Researcher: How does a small protein hold on to a surface where greasy side chains lie among acids, bases and exposed backbone? That is the problem at this largely helical site on an HTH arsR-type domain-containing protein.

The target sequence is: MLPHQFFKLLSDETRVRCLMLVVREGETCVGDLAHALQQSQPKISRHLAQLRSNGILVDKRQGQWVYYELSDQLPGWMQKLIDDLVASNCLKKEYQEDISRLHDKARAACC

The starting minibinder is: GFPPPRRFSRSRRRFIRRLLREYRESGDPIILVLLGMQYYAAAADGDDDDDDDDDEEIRAVAREAFEAMEAYIRRAQ

This is the structural model for those sequences.
Amino acid sequence: MLPHQFFKLLSDETRVRCLMLVVREGETCVGDLAHALQQSQPKISRHLAQLRSNGILVDKRQGQWVYYELSDQLPGWMQKLIDDLVASNCLKKEYQEDISRLHDKARAACC
Amino acid sequence: GFPPPRRFSRSRRRFIRRLLREYRESGDPIILVLLGMQYYAAAADGDDDDDDDDDEEIRAVAREAFEAMEAYIRRAQ
Repeated sequence: MLPHQFFKLLSDETRVRCLMLVVREGETCVGDLAHALQQSQPKISRHLAQLRSNGILVDKRQGQWVYYELSDQLPGWMQKLIDDLVASNCLKKEYQEDISRLHDKARAACC
Repeated sequence: GFPPPRRFSRSRRRFIRRLLREYRESGDPIILVLLGMQYYAAAADGDDDDDDDDDEEIRAVAREAFEAMEAYIRRAQ
């Protein structure tokens, strides 16, 4: 994947928030992400598909469920950029709200 | 020489304004990297309105943001 393709993928706010949550949680599914971001599952699935098809995420099947996690095949500079983004205070308000909803037991989204 | 972006979509301008506000408050260089990504991606987009107030502010940091993005990539390699 070329640098400009990577930057274009990270230019969409919703897609960045998906990526940050997946990296923070280690793995997650479309249902949990859609709930956390307050977006439709089809929209979130499309963003995850773009990240997967470009090699940023990989999907894994665990029983009946599909989970997404960060690829371990990314160039080191891409991995470091993603890690720094997650560790930063960037989008802190939105990110904290997303994390709160992700851990809300009452929502019980499917995975 | 990094050319400034000519146009941005409404959603991209909203995200850039938020990132600019966060950068002014924190000074975190990762935010400049994200801004550089917006300017880079917008070079491929051409369908947007001109808004003099927002466009001028948005363009004011374009070179700094792109240089920060390039420096970050260079250090990470």

Modeller: It has to cover nonpolar surface without stranding polar groups away from water. Every structure and binding outcome here is a computational prediction, not an experimental measurement. Each variant is built on, and compared with, the best design so far, which we call the working design.

Researcher: Would Y72->G, in the binder's third helix, strengthen its grip on the target?

Modeller: No, the predicted grip is far weaker. The tyrosine lies against target L81 and D84, and hydrogen-bonds to D84 and the backbone of K80 and L81. With glycine, the binder cannot be placed reliably. Losing the whole side chain and loosening the helix are both plausible causes. Y72 stays.

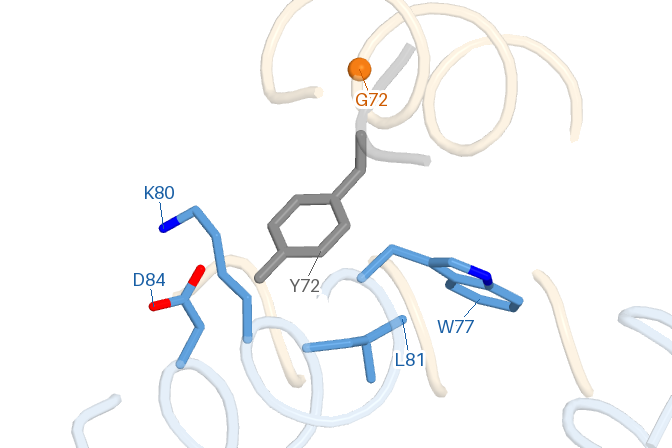
Y72->G is laid onto the earlier design's pose, with the old side chain gray, the new residue orange, and target W77, K80, L81 and D84 blue. The close-ups each come from a single predicted structure, whose polar contacts are dashed; the discussion ignores those that don't recur across predictions.

Researcher: How would V33->K, in the second helix, change the interaction?

Modeller: It is predicted to weaken it, so valine stays. V33 only grazes target L81, and the lysine variant has no dependable bound arrangement. My inference is that a long, charged side chain fits poorly beside that nonpolar leucine.

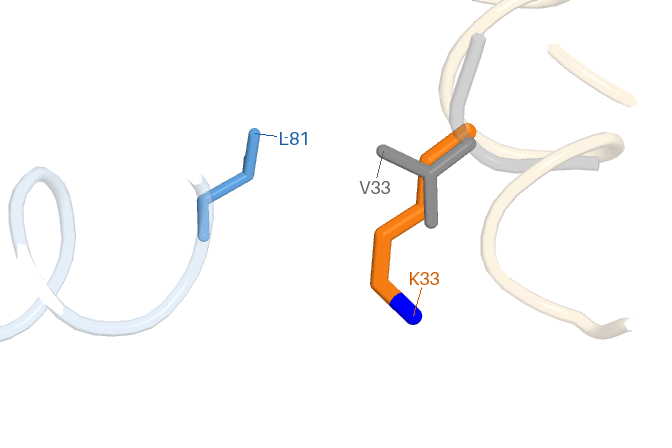
Binder mutation V33->K is shown beside target L81.

Researcher: Would Q38->R, further along that helix, help or hurt?

Modeller: Hurt, according to the prediction, and it is dropped. Glutamine rests on target S11 and hydrogen-bonds to its backbone. With arginine the binding geometry is uncertain, so there are no new contacts to read. It may be too long, or its charge unwelcome, this close to the target's main chain.

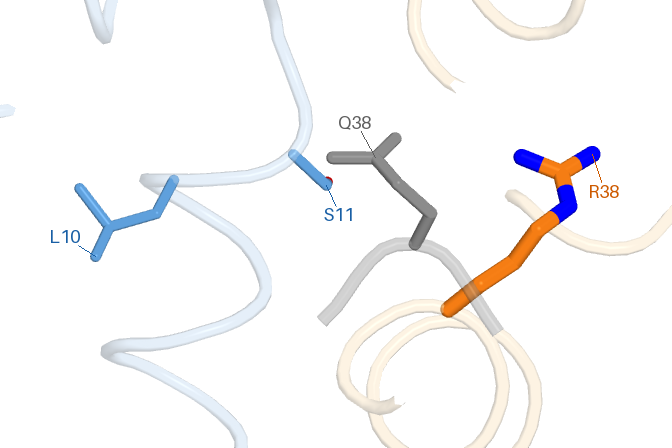
Binder mutation Q38->R is shown with target L10 and S11.

Researcher: Would a variant with F15->E in the first helix and A76->I in the third be preferred over the working design?

Modeller: No, the working design is expected to bind better and is kept. Binder F15 lies against target E13 and L91, and binder A76 against target W77. The variant finds no convincing placement. Glutamate could repel E13, or isoleucine could crowd W77, but the pair doesn't separate those explanations.

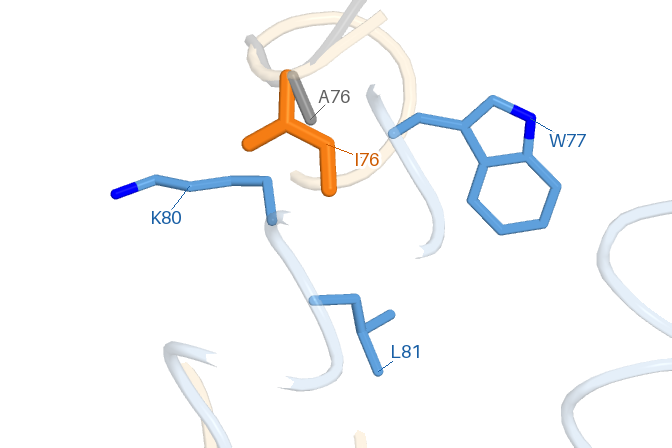
Binder mutation A76->I is shown with target W77, K80 and L81.

Researcher: Does R12->K, in the first helix, reduce the binder's affinity?

Modeller: No, predicted affinity stays about as it is. Arginine just brushes target S11, whereas lysine hydrogen-bonds to its backbone. Meanwhile binder Q38 loses its own bond to that backbone, and binder R18 gains contact with target L91. The gains and loss seem to cancel, and R12 remains.

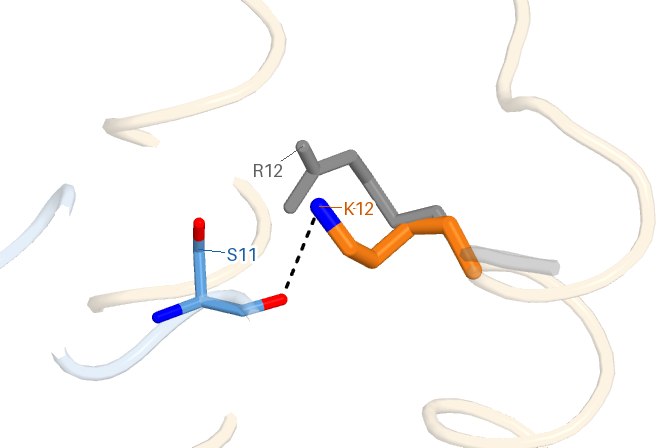
Binder mutation R12->K is shown next to target S11.

Researcher: Could I31->T, in the second helix, weaken the interaction?

Modeller: Unlikely; it is predicted to strengthen it, and T31 enters the working design. Isoleucine presses on target C90, while threonine hardly reaches it. Binder E22 gains packing against target L91, and binder L34 loses it against target L85. Those contacts don't readily explain the gain, though a smaller, more polar residue may suit this target loop.

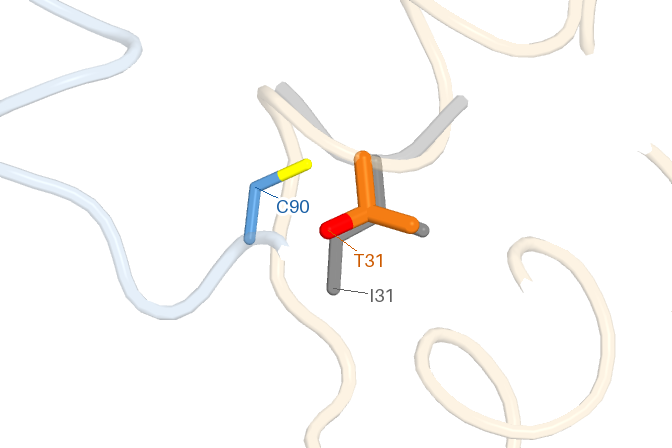
Binder mutation I31->T is shown beside target C90.

Researcher: Would D28->A, in the loop before the second helix, together with Q38->G strengthen the grip?

Modeller: No, the modelled grip weakens, and neither is kept. In the working design, D28 touches target N89, while Q38 sits on target S11 and now bonds to the backbone of target L10. Alanine makes no lasting contact, and glycine scarcely meets S11. New packing of binder F15 on target D12 and binder L34 on target L85 apparently doesn't compensate. Either mutation could be responsible.

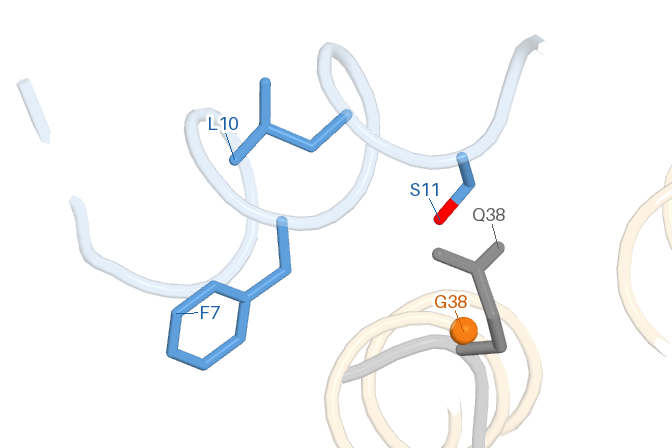
Binder mutation Q38->G is shown with target F7, L10 and S11.

Researcher: How would R59->A, in the third helix, change the interaction?

Modeller: The prediction is that it changes little. Neither residue has a persistent contact with the target, which probably explains why removing the charge goes unnoticed. The working design keeps R59.

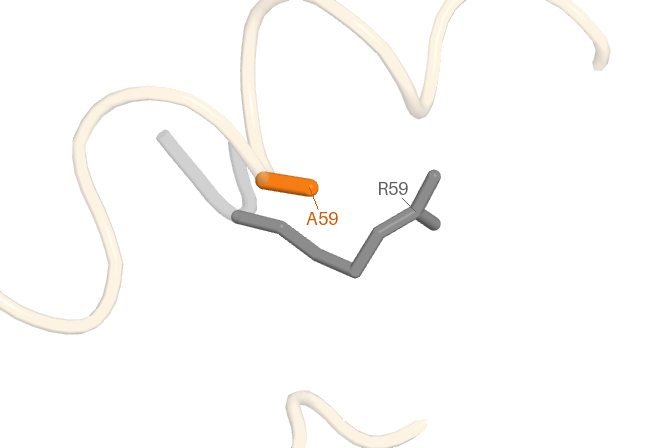
Binder mutation R59->A is shown with no target residue near enough to draw.

Researcher: Would E22->S in the first helix, with I30->M in the second, help or hurt?

Modeller: Help, by the prediction, and both are carried forward. Binder E22 hydrogen-bonds to the backbone of target L91 and leans on that residue, but it also brings a negative charge close to target E94. Serine gives up the packing, keeps the bond and removes the charge. Methionine covers target D84, L85 and S88, as isoleucine does. Binder F15 also gains contact with target D12, and binder D28 with target S88. Relief of repulsion is an attractive explanation, but this variant can't assign the credit.

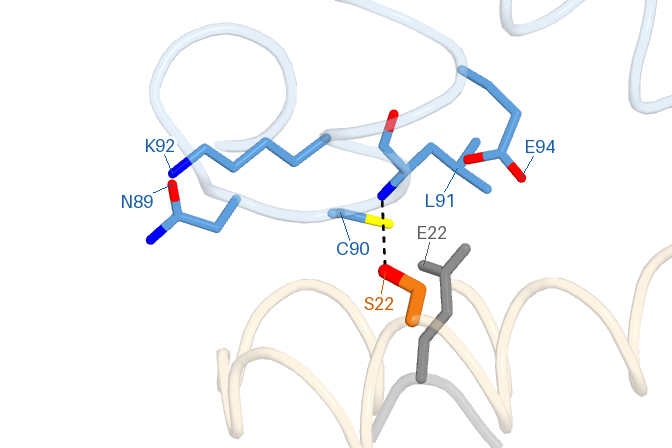
Binder mutation E22->S is shown with target N89, C90, L91, K92 and E94.

Researcher: Would the I73->V variant, altered in the third helix, be preferred for engaging the target?

Modeller: No, neither design is predicted to bind better, so I73 stays. Both side chains nestle against target F7 and W77. Valine is a carbon smaller but still branched and nonpolar, which seems sufficient for those aromatic rings.

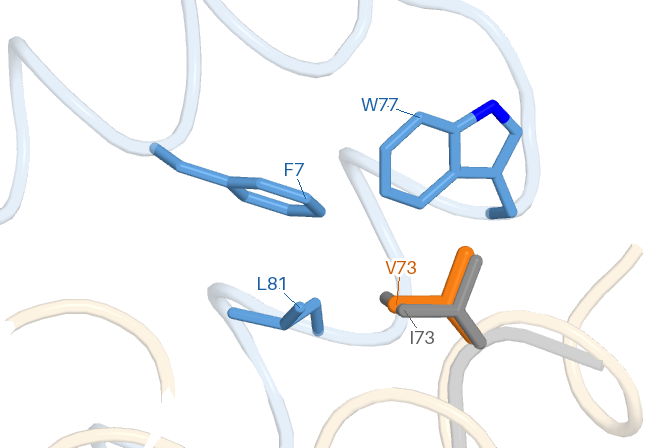
Binder mutation I73->V is shown with target F7, W77 and L81.

Researcher: Does combining F15->N with M30->F reduce affinity?

Modeller: Yes, predicted affinity falls sharply, and both are discarded. Binder F15 spreads over target S11, D12, E13, V16 and L91, while asparagine offers only a hydrogen bond to the S11 backbone. Binder R18 also loses its packing against target L91 and E94, though it escapes the like charge of target R17. Binder F30 keeps methionine's partners and adds target L81, and binder L34 and A44 reach target C90 and H4, respectively. I suspect the loss of the broad ring at 15, but the bulk at 30 may also cost something.

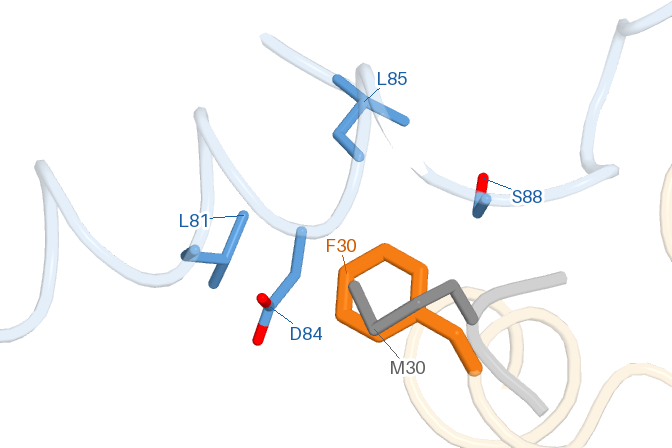
Binder mutation M30->F is shown with target L81, D84, L85 and S88.

Researcher: Could Q38->G with A41->L, a turn apart on the second helix, weaken the interaction?

Modeller: Yes, it is expected to weaken it greatly, so neither stays. Glycine loses the bond to the target's L10 backbone and most of the contact with S11. Alanine only skims target K8 and S11, whereas leucine presses against H4, F7 and K8. Binder M30 gains target L81 and binder R18 is no longer near target R17, but binder Y40 loses target H4, and the salt bridge from binder D45 to target K8 breaks. Leucine may wedge its neighbours away while glycine softens the helix; their shares are unknown.

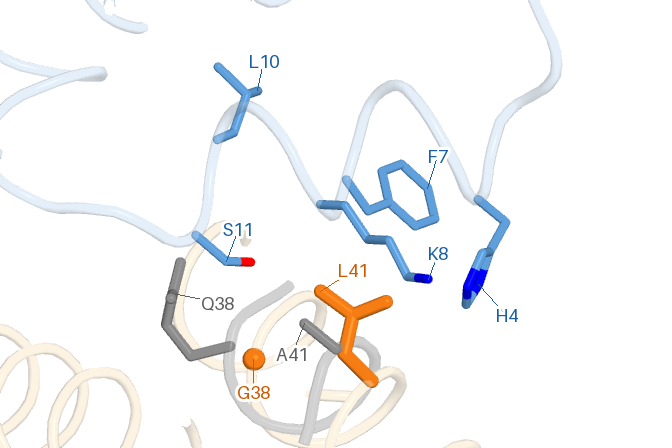
Binder mutations A41->L and Q38->G are shown with target H4, F7, K8, L10 and S11.

Researcher: Would F15->L with D28->Y strengthen the binder's hold?

Modeller: No, the computed hold is much weaker, and the working design stands. The pair replaces the ring spanning target S11 to E13, V16 and L91, along with an aspartate that now touches target S88 and N89 and bonds to the N89 backbone. No trustworthy complex emerges for the variant. Leucine may be a poor substitute for a flat ring, or tyrosine too large where the two loops meet.

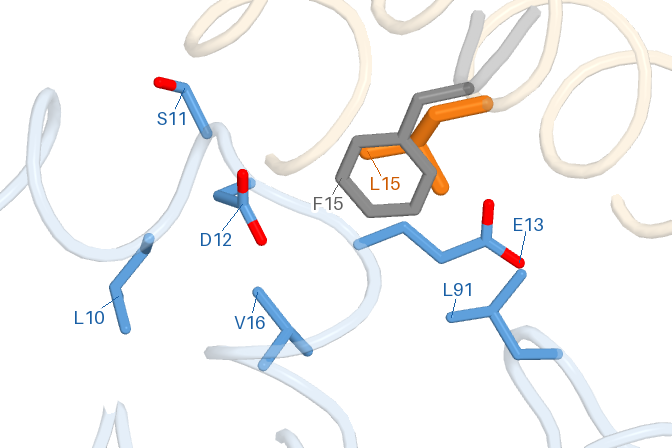
Binder mutation F15->L is shown with target L10, S11, D12, E13, V16 and L91.

Researcher: How would Q38->V change the interaction?

Modeller: It would strengthen it in the prediction, and V38 joins the working design. Valine keeps the contact with target S11 but cannot make glutamine's bond to the target's L10 backbone. Binder L34 gains packing against L10, while binder F15 loses target L91. The hydrogen bond therefore looks dispensable. A compact side chain that still covers S11 may be what counts, which fits the poorer predictions for long arginine and for both pairs containing glycine.

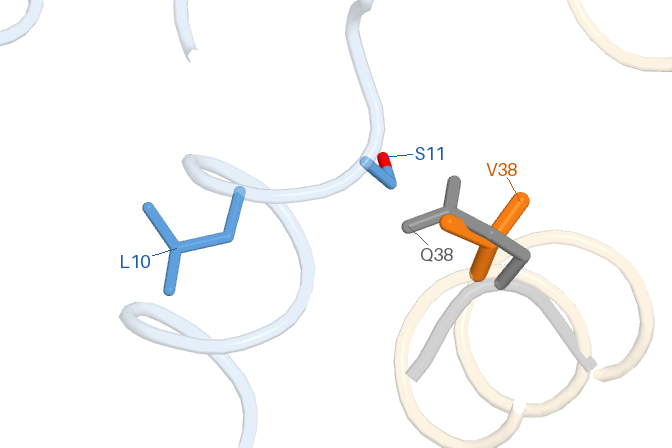
Binder mutation Q38->V is shown with target L10 and S11.

Researcher: Would F8->I, in the first helix, with M30->I help or hurt?

Modeller: Neither, really; predicted binding is similar, and F8 and M30 remain. Binder position 8 has no stable target contact either way, and both residues at 30 cover target D84, L85 and S88. This hints that serine mattered more in the earlier E22->S and I30->M pair, although it isn't a clean test.

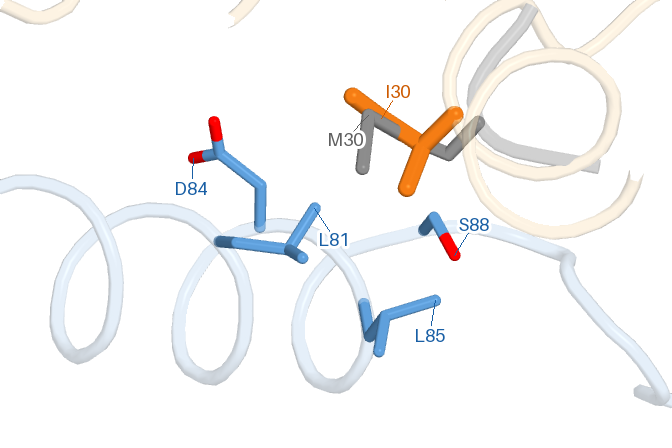
Binder mutation M30->I is shown with target L81, D84, L85 and S88.

Researcher: Could R12->Q with Y72->F weaken the interaction?

Modeller: Unlikely; it is expected to stay similar, and neither is adopted. Glutamine loses the hydrogen bond that binder R12 now makes to target S11. Phenylalanine gives up tyrosine's hydrogen bonds but lies against target K80, L81 and D84, and binder L34 gains target V16. Set beside the glycine result, this suggests that the ring at 72 matters more than its hydroxyl.

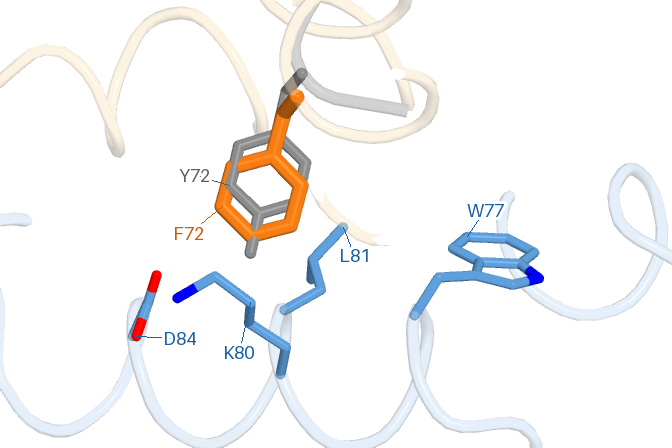
Binder mutation Y72->F is shown with target W77, K80, L81 and D84.

Researcher: Which design comes out best overall?

Modeller: The one carrying E22->S, I30->M, I31->T and Q38->V. It is predicted to bind far better than the start, with a confidently modelled interface.

Its sequence is: GFPPPRRFSRSRRRFIRRLLRSYRESGDPMTLVLLGMVYYAAAADGDDDDDDDDDEEIRAVAREAFEAMEAYIRRAQ

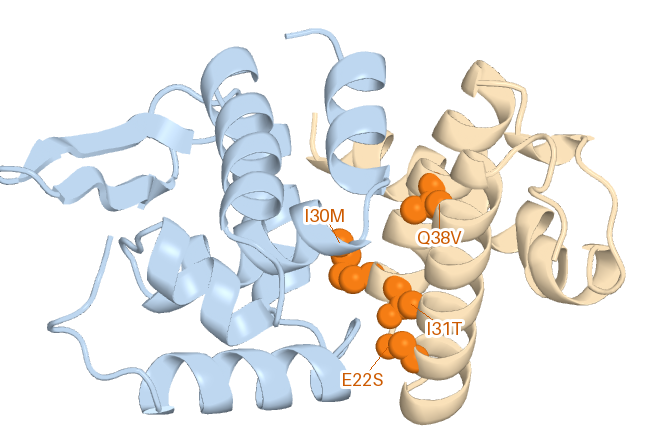
The whole final complex is shown with the target pale blue, the binder pale orange, and side chains that differ from the start as orange spheres.

Researcher: What does this target want from a binder, then?

Modeller: The predictions favor nonpolar cover for target F7, L10, W77, L81 and L85, supplied by binder M30, L34, M37, Y40, Y72, I73 and A76. Isoleucine seems acceptable at 30, phenylalanine at 72 and valine at 73. They also favor keeping the aromatic F15 over target S11 to E13 and V16, though it only changes in pairs.

Around that core, they favor compact binder residues: valine at 38 against target S11, threonine at 31 beside target C90, and probably uncharged serine at 22 for the target's L91 backbone. Binder D28 bonds to the target's N89 backbone, and salt bridges link binder R18 to target E13 and E94, binder R21 to E94, and binder D45 to target K8, though none is tested alone.

They argue against glycine at 72, lysine at 33 and arginine at 38. On the less certain evidence of paired mutations, also avoid glycine at 38, bulk at 41, phenylalanine at 30, isoleucine at 76, and giving up either D28 or the ring at 15.